Shaping a nanobody against a translation elongation factor-like protein

An aspartate in a loop, flanked by a proline and an arginine, stands out at this site on a translation elongation factor-like protein from Chloroflexota. Our binder is a 120-residue nanobody. Every structure here is computed, and each verdict on binding comes from assessing those models, with nothing measured.

Target sequence: MSEVEIGKVTDFFAKPVVAGIQLSSALRIGDKIHVKGNSTDMELTVKSMQIERVSVTEGKPGDIVGVEVPDRVRRGDKVYRITEGP

Starting nanobody: QVQLVESGGGLVQAGGSLRLSCAASGSVYNIVLMGWYRQAPGKQREVVATSLESGTTYYADSVKGRFTISRDNDKNTVDLQMNNLKPEDTADYYCRALLAVSEYDADGYWGQGTQVTVSS

Here is the predicted structure of the unmutated complex.
Amino acid sequence: MSEVEIGKVTDFFAKPVVAGIQLSSALRIGDKIHVKGNSTDMELTVKSMQIERVSVTEGKPGDIVGVEVPDRVRRGDKVYRITEGP
Amino acid sequence: QVQLVESGGGLVQAGGSLRLSCAASGSVYNIVLMGWYRQAPGKQREVVATSLESGTTYYADSVKGRFTISRDNDKNTVDLQMNNLKPEDTADYYCRALLAVSEYDADGYWGQGTQVTVSS
């Protein structure tokens, strides 16, 4: 497994449990990500993604995307894509 | 303001099943997720499964296909059906609830924990 940093959490919305993530690399529905910070250590497969409340299947570098997450995350948490590496 | 009461832990042989239950009481009208975490000796607490108000469920990869989370929003309960248990599932299991509050609120609420021991 390898992890590549692809963004950071800029916001959290408790209803409907969504992280705002500023992307530095592309992110797609189905990608596995790892969110890590001082109080956060969780993995998830991206099931939904929104830009400006519109559902999308891909976010690009520079986008701020909304991603439903398993639990609270905090601003500044780093977001990594997990890949089954060579 | 919210109290979480867990039940259902215990000792079970590998391959067996247990069902954990958790009921929330108190100021429960703003609960936006309920779920289960676990902590094995010498390890960090990790998410096992969560059930969001939206209906979405999340599972740790290590429990997918074996554990099923179910939530009753009317009763503010969350259950975890654990099947095909393995020794590595041995841990203290904690009920978790998060409320719809500002970003400066505490991490939400935790139960006192219930021990699950899976013997080989």

Numbering runs sequentially along each chain, without an antibody scheme. At the start, the target's D71 meets binder residues L33, Y37 and R96. The binder's CDR2 loop lies against target E68 to P70, while CDR3 reaches target F12 and R74. Each round mutates the best design so far, called the template, and is compared with it.

Round 1. What does N30D do in CDR1?

Result: N30D is computed to be about neutral, and the template stays. Neither the asparagine nor the aspartate keeps steady contact with the target, so the added charge has no evident partner.

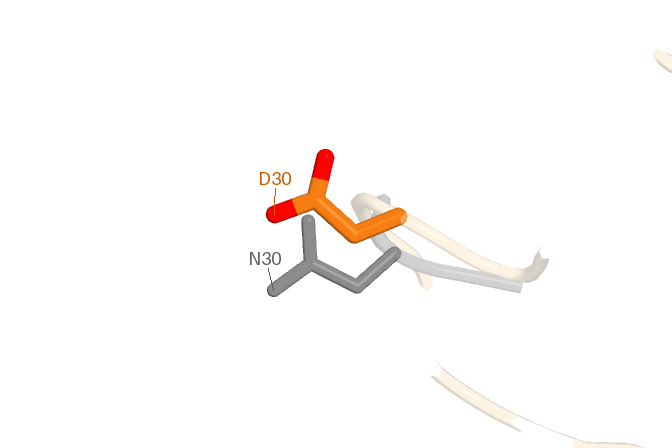
N30D, with no target residue near enough to draw; close-ups show the old side chain in gray, the new in orange and target residues in blue. The close-ups each come from a single predicted structure, whose polar contacts are dashed; the text counts only contacts that most of the models share.

Round 2. How does R96S in CDR3 fare?

Result: R96S is predicted to diminish binding and is set aside. The arginine forms a salt bridge with target D71, whereas the short, neutral serine makes no lasting contact. Binder L98 also loses target F12, and binder D107 loses target R74. New links from CDR3 to target A14 and R72 apparently do not compensate.

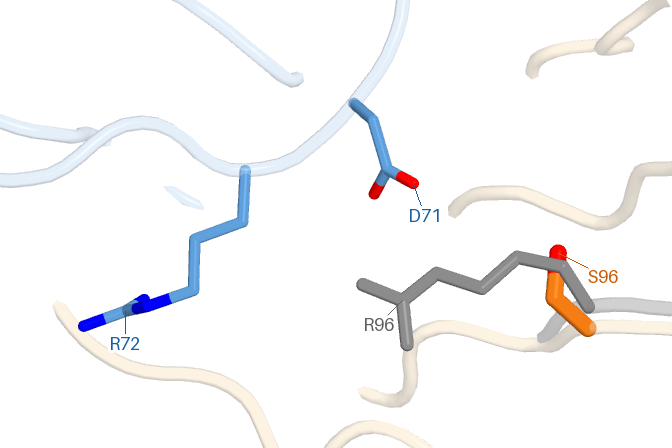
R96S with target D71 and R72.

Round 3. What follows from Y29S/Y104K, in CDR1 and CDR3?

Result: The pair is predicted to boost binding and enters the template. Neither position touches the target steadily before or after, so the contacts do not explain the gain. Since the mutations arrive together, neither can take the credit alone.

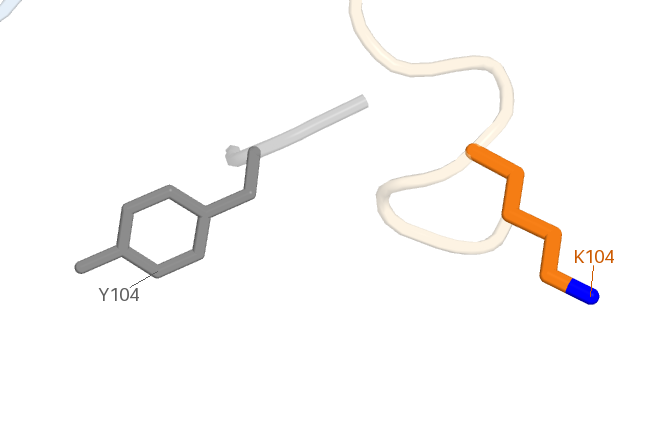
Y104K, with the old binder laid onto the new pose and no target residue near enough to draw.

Round 4. What happens with L52F in CDR2?

Result: L52F is computed to be unfavorable, so leucine stays. The leucine rests against target V17, E68 and P70. Phenylalanine adds V69, and new contacts appear elsewhere, but binder S54 and T56 lose their hydrogen bonds to target E68. The ring may disturb those bonds while offering no polar replacement.

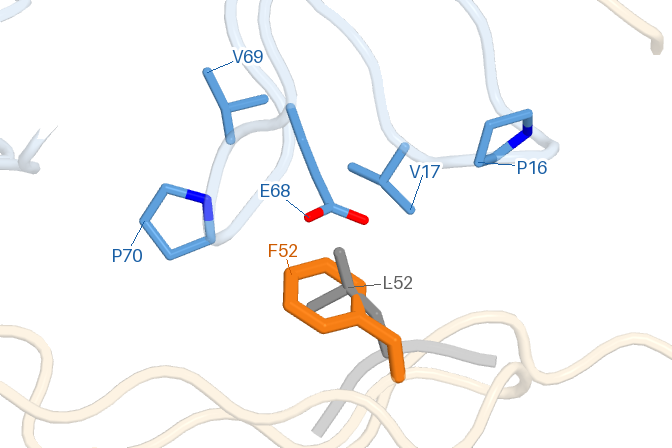
L52F with target P16, V17, E68, V69 and P70.

Round 5. How does R96K compare with the template?

Result: Lysine is predicted to diminish binding and is not kept. It preserves the salt bridge to target D71 and also lies against that residue, so charge alone seems insufficient. With serine also falling short, a plausible inference is that arginine's broad, flat guanidinium group suits this aspartate best.

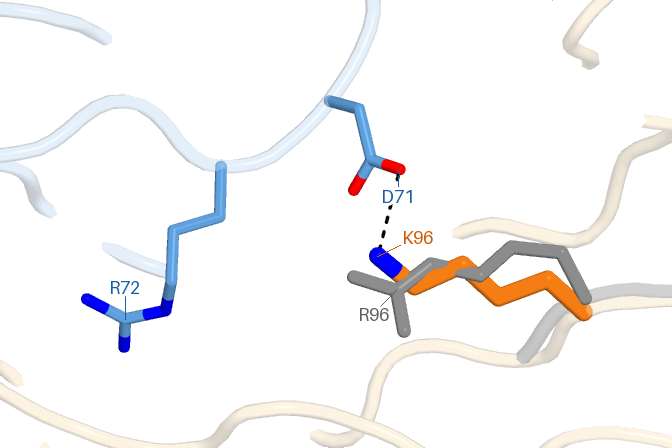
R96K with target D71 and R72.

Round 6. What is the effect of L98Y in CDR3?

Result: This mutation is computed to be strongly unfavorable and is dropped. Like leucine, tyrosine contacts target F12 and R72, and it adds a hydrogen bond to R72. However, binder T50 stops packing against target P70, binder A106 loses its backbone hydrogen bond to target R72, and the salt bridge from binder D107 to target R74 breaks. Accommodating the ring may shift its neighbors.

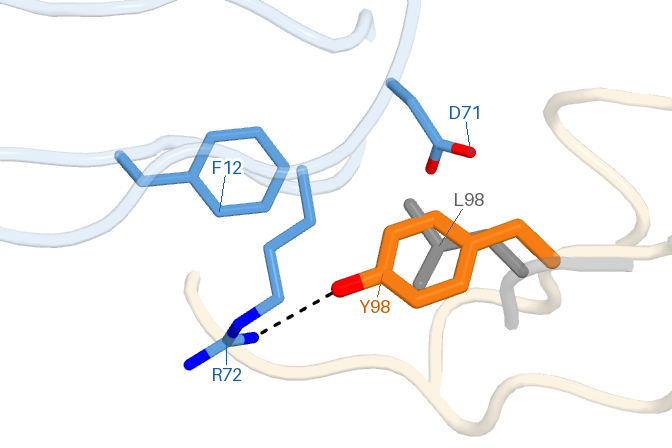
L98Y with target F12, D71 and R72.

Round 7. What about L33H/L52I, in CDR1 and CDR2?

Result: Together they are predicted to diminish binding sharply, and the template stands. Binder L33 normally touches target V17 and D71, while L52 covers V17, E68 and P70. The variant cannot be placed reliably on the target. A polar ring at 33 or earlier branching at 52 could spoil the fit, but this round cannot separate them.

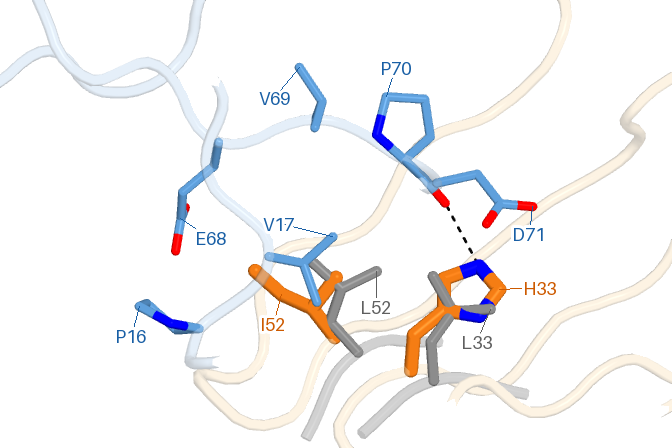
L33H/L52I with target V17, E68, P70 and D71.

Round 8. What comes of Y58F in CDR2?

Result: Y58F is computed to be favorable and joins the template. Tyrosine sits against target L44, V69 and P70 and hydrogen-bonds to the backbone of E68. Phenylalanine gives up that bond, keeps the packing and extends it to K47 and E68. On this largely nonpolar patch, the hydroxyl's bond may not repay the cost of taking it out of water.

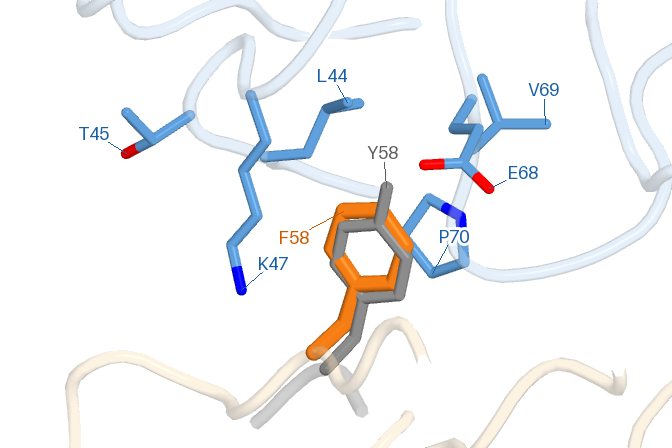
Y58F with target L44, K47, E68, V69 and P70.

Round 9. How does V32Y in CDR1 turn out?

Result: The prediction is that it greatly diminishes binding, so valine remains. The valine nestles against target A14, K15 and V17, while the tyrosine variant has no dependable modelled position. There may be too little room for a ring beside this target loop.

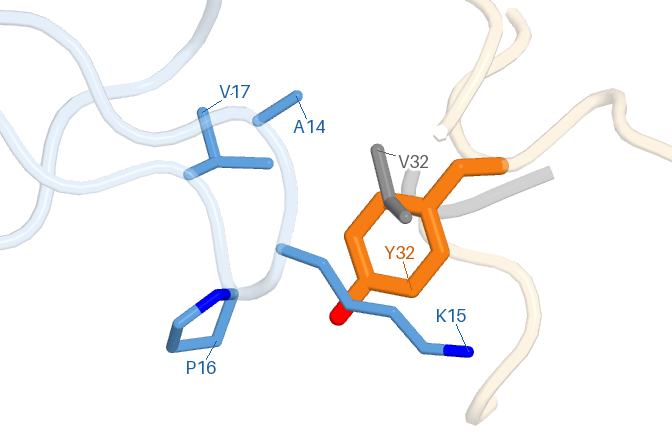
V32Y with target A14, K15, P16 and V17.

Round 10. What does L98D do?

Result: L98D is computed to be highly unfavorable and is left behind. Leucine lies against target F12 and R72, but with aspartate the modelled complex becomes uncertain. Although an acid could in principle pair with R72, it probably makes a poor substitute for a hydrophobic side chain beside F12.

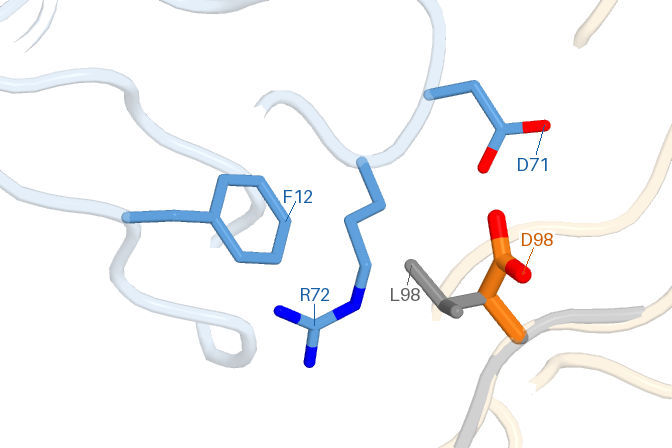
L98D laid onto the earlier design's pose, with target F12, D71 and R72.

Round 11. What happens when CDR3 receives L98P/D107N?

Result: The combination is predicted to diminish binding severely and is not adopted. The template has L98 against target F12 and R72, and D107 paired with target R74; the variant yields no trustworthy arrangement. Proline constrains the backbone and asparagine removes a charge, and either or both could be responsible.

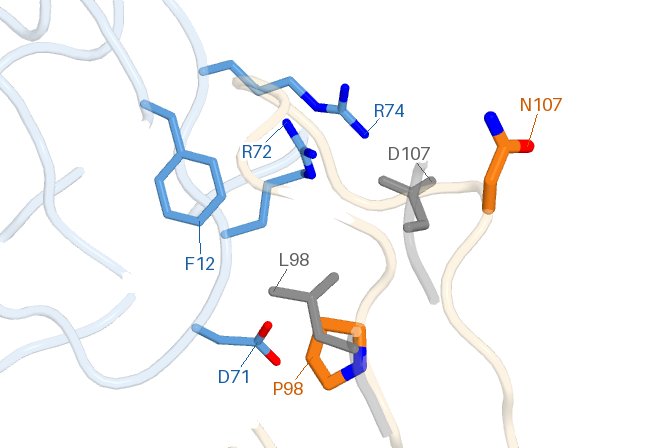
L98P/D107N laid onto the earlier design's pose, with target F12, D71, R72 and R74.

Round 12. What is the outcome of A106G in CDR3?

Result: A106G is predicted to boost binding and is carried forward. Alanine's backbone hydrogen bond to target R72 disappears, and glycine only grazes A14 and R72. Binder F58 loses target K47, L98 loses R72, and D107 loses R74. In exchange, binder E103 makes backbone-to-backbone hydrogen bonds with target A14 and K15, and binder K104 settles against target F13. Glycine's flexibility may let CDR3 lie better along this stretch.

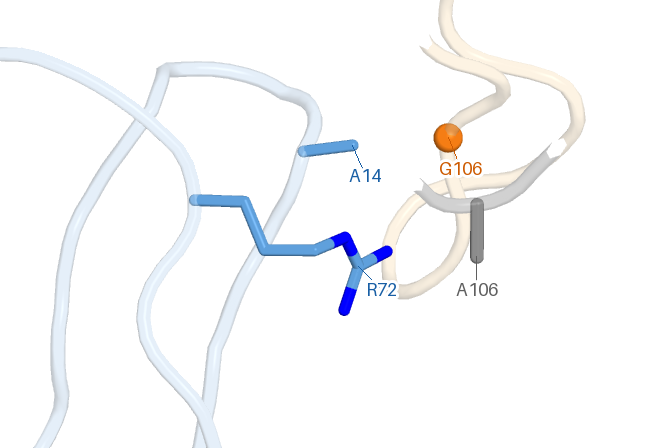
A106G, with the old binder laid onto the new pose, beside target A14 and R72.

Round 13. How does the template respond to V32F?

Result: Phenylalanine is computed to be very unfavorable and is discarded. Valine now contacts target V17, whereas the variant finds no convincing placement. Since tyrosine behaves similarly, ring size is a likelier cause than the hydroxyl.

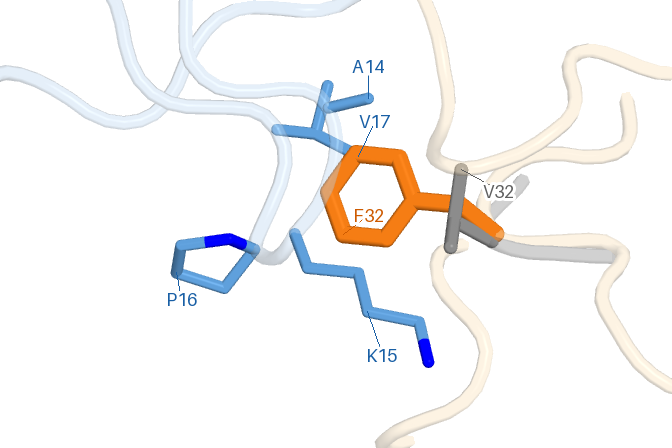
V32F laid onto the earlier design's pose, with target A14, K15, P16 and V17.

Round 14. What follows from L98W?

Result: A large loss of binding is predicted, so leucine stays. Tryptophan keeps leucine's contact with target F12 and adds A14 and R72, but binder E103 loses its backbone bond to target K15. Across the variants at 98, the site appears to prefer a medium-sized, flexible, nonpolar side chain.

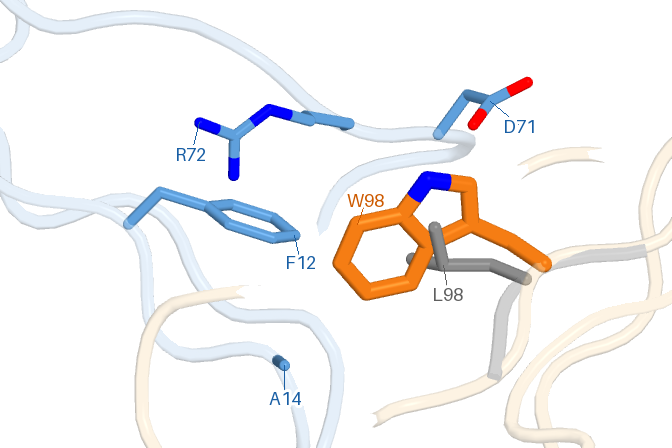
L98W with target F12, A14, D71 and R72.

Round 15. What does F58M do in CDR2?

Result: F58M is predicted to diminish binding greatly, leaving the template unchanged. Phenylalanine spans target L44, E68, V69 and P70, while methionine gives no well-defined complex. Both are hydrophobic, so the flat, rigid ring shared by phenylalanine and tyrosine probably matters.

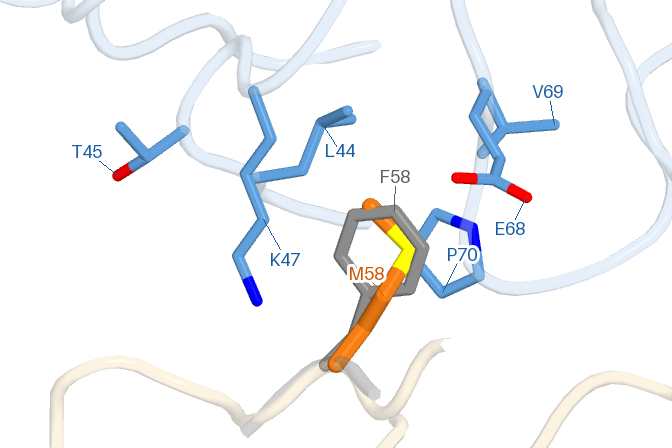
F58M with target L44, E68, V69 and P70.

Round 16. How does L52K fare?

Result: L52K is computed to be roughly neutral, and the template keeps leucine, which contacts target V17 and E68. Lysine retains V17, hydrogen-bonds to the backbones of P16 and V17, and forms a salt bridge with E68. As with phenylalanine, binder S54 and T56 lose their bonds to E68, but here the new polar contacts may balance the loss.

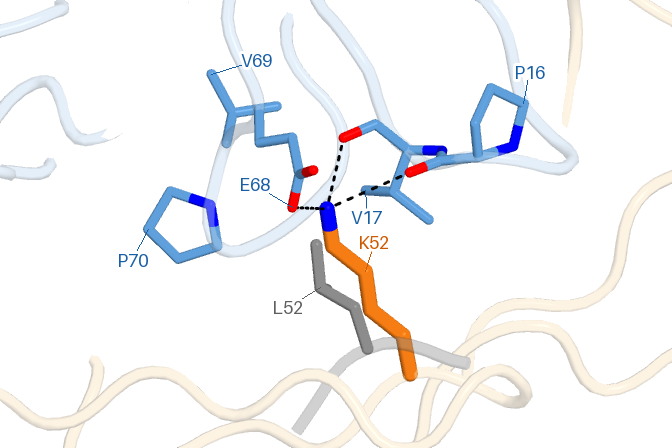
L52K with target P16, V17, E68, V69 and P70.

The best design overall is the round 12 template, carrying Y29S/Y58F/Y104K/A106G. It is predicted to bind far better than the start, and its interface is modelled with confidence.

Final nanobody: QVQLVESGGGLVQAGGSLRLSCAASGSVSNIVLMGWYRQAPGKQREVVATSLESGTTFYADSVKGRFTISRDNDKNTVDLQMNNLKPEDTADYYCRALLAVSEKDGDGYWGQGTQVTVSS

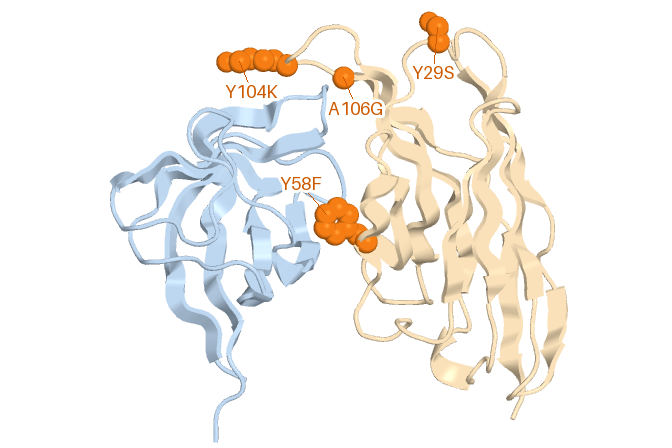
The final complex, with the target in pale blue, the binder in pale orange and side chains that differ from the start as orange spheres.

What does this target want from a binder? The predictions favor an aromatic ring at binder position 58, preferably phenylalanine, over target L44, V69 and P70. They favor arginine at 96 against target D71, leucine at 98 against target F12, and compact valine at 32 against target V17. Position 52 accepts leucine or lysine, with target E68 finding a polar partner either in binder S54 and T56 or in the lysine.

Glycine at 106 is favored too, in a CDR3 where E103 pairs with the backbone of target A14 and K15, and K104 meets target F13 and forms a salt bridge with D11. The models argue against aromatic rings at 32, 52 and 98, an acid at 98, serine or lysine at 96, methionine at 58, and the pairs L33H/L52I and L98P/D107N. An added contact is worth judging by what it displaces elsewhere.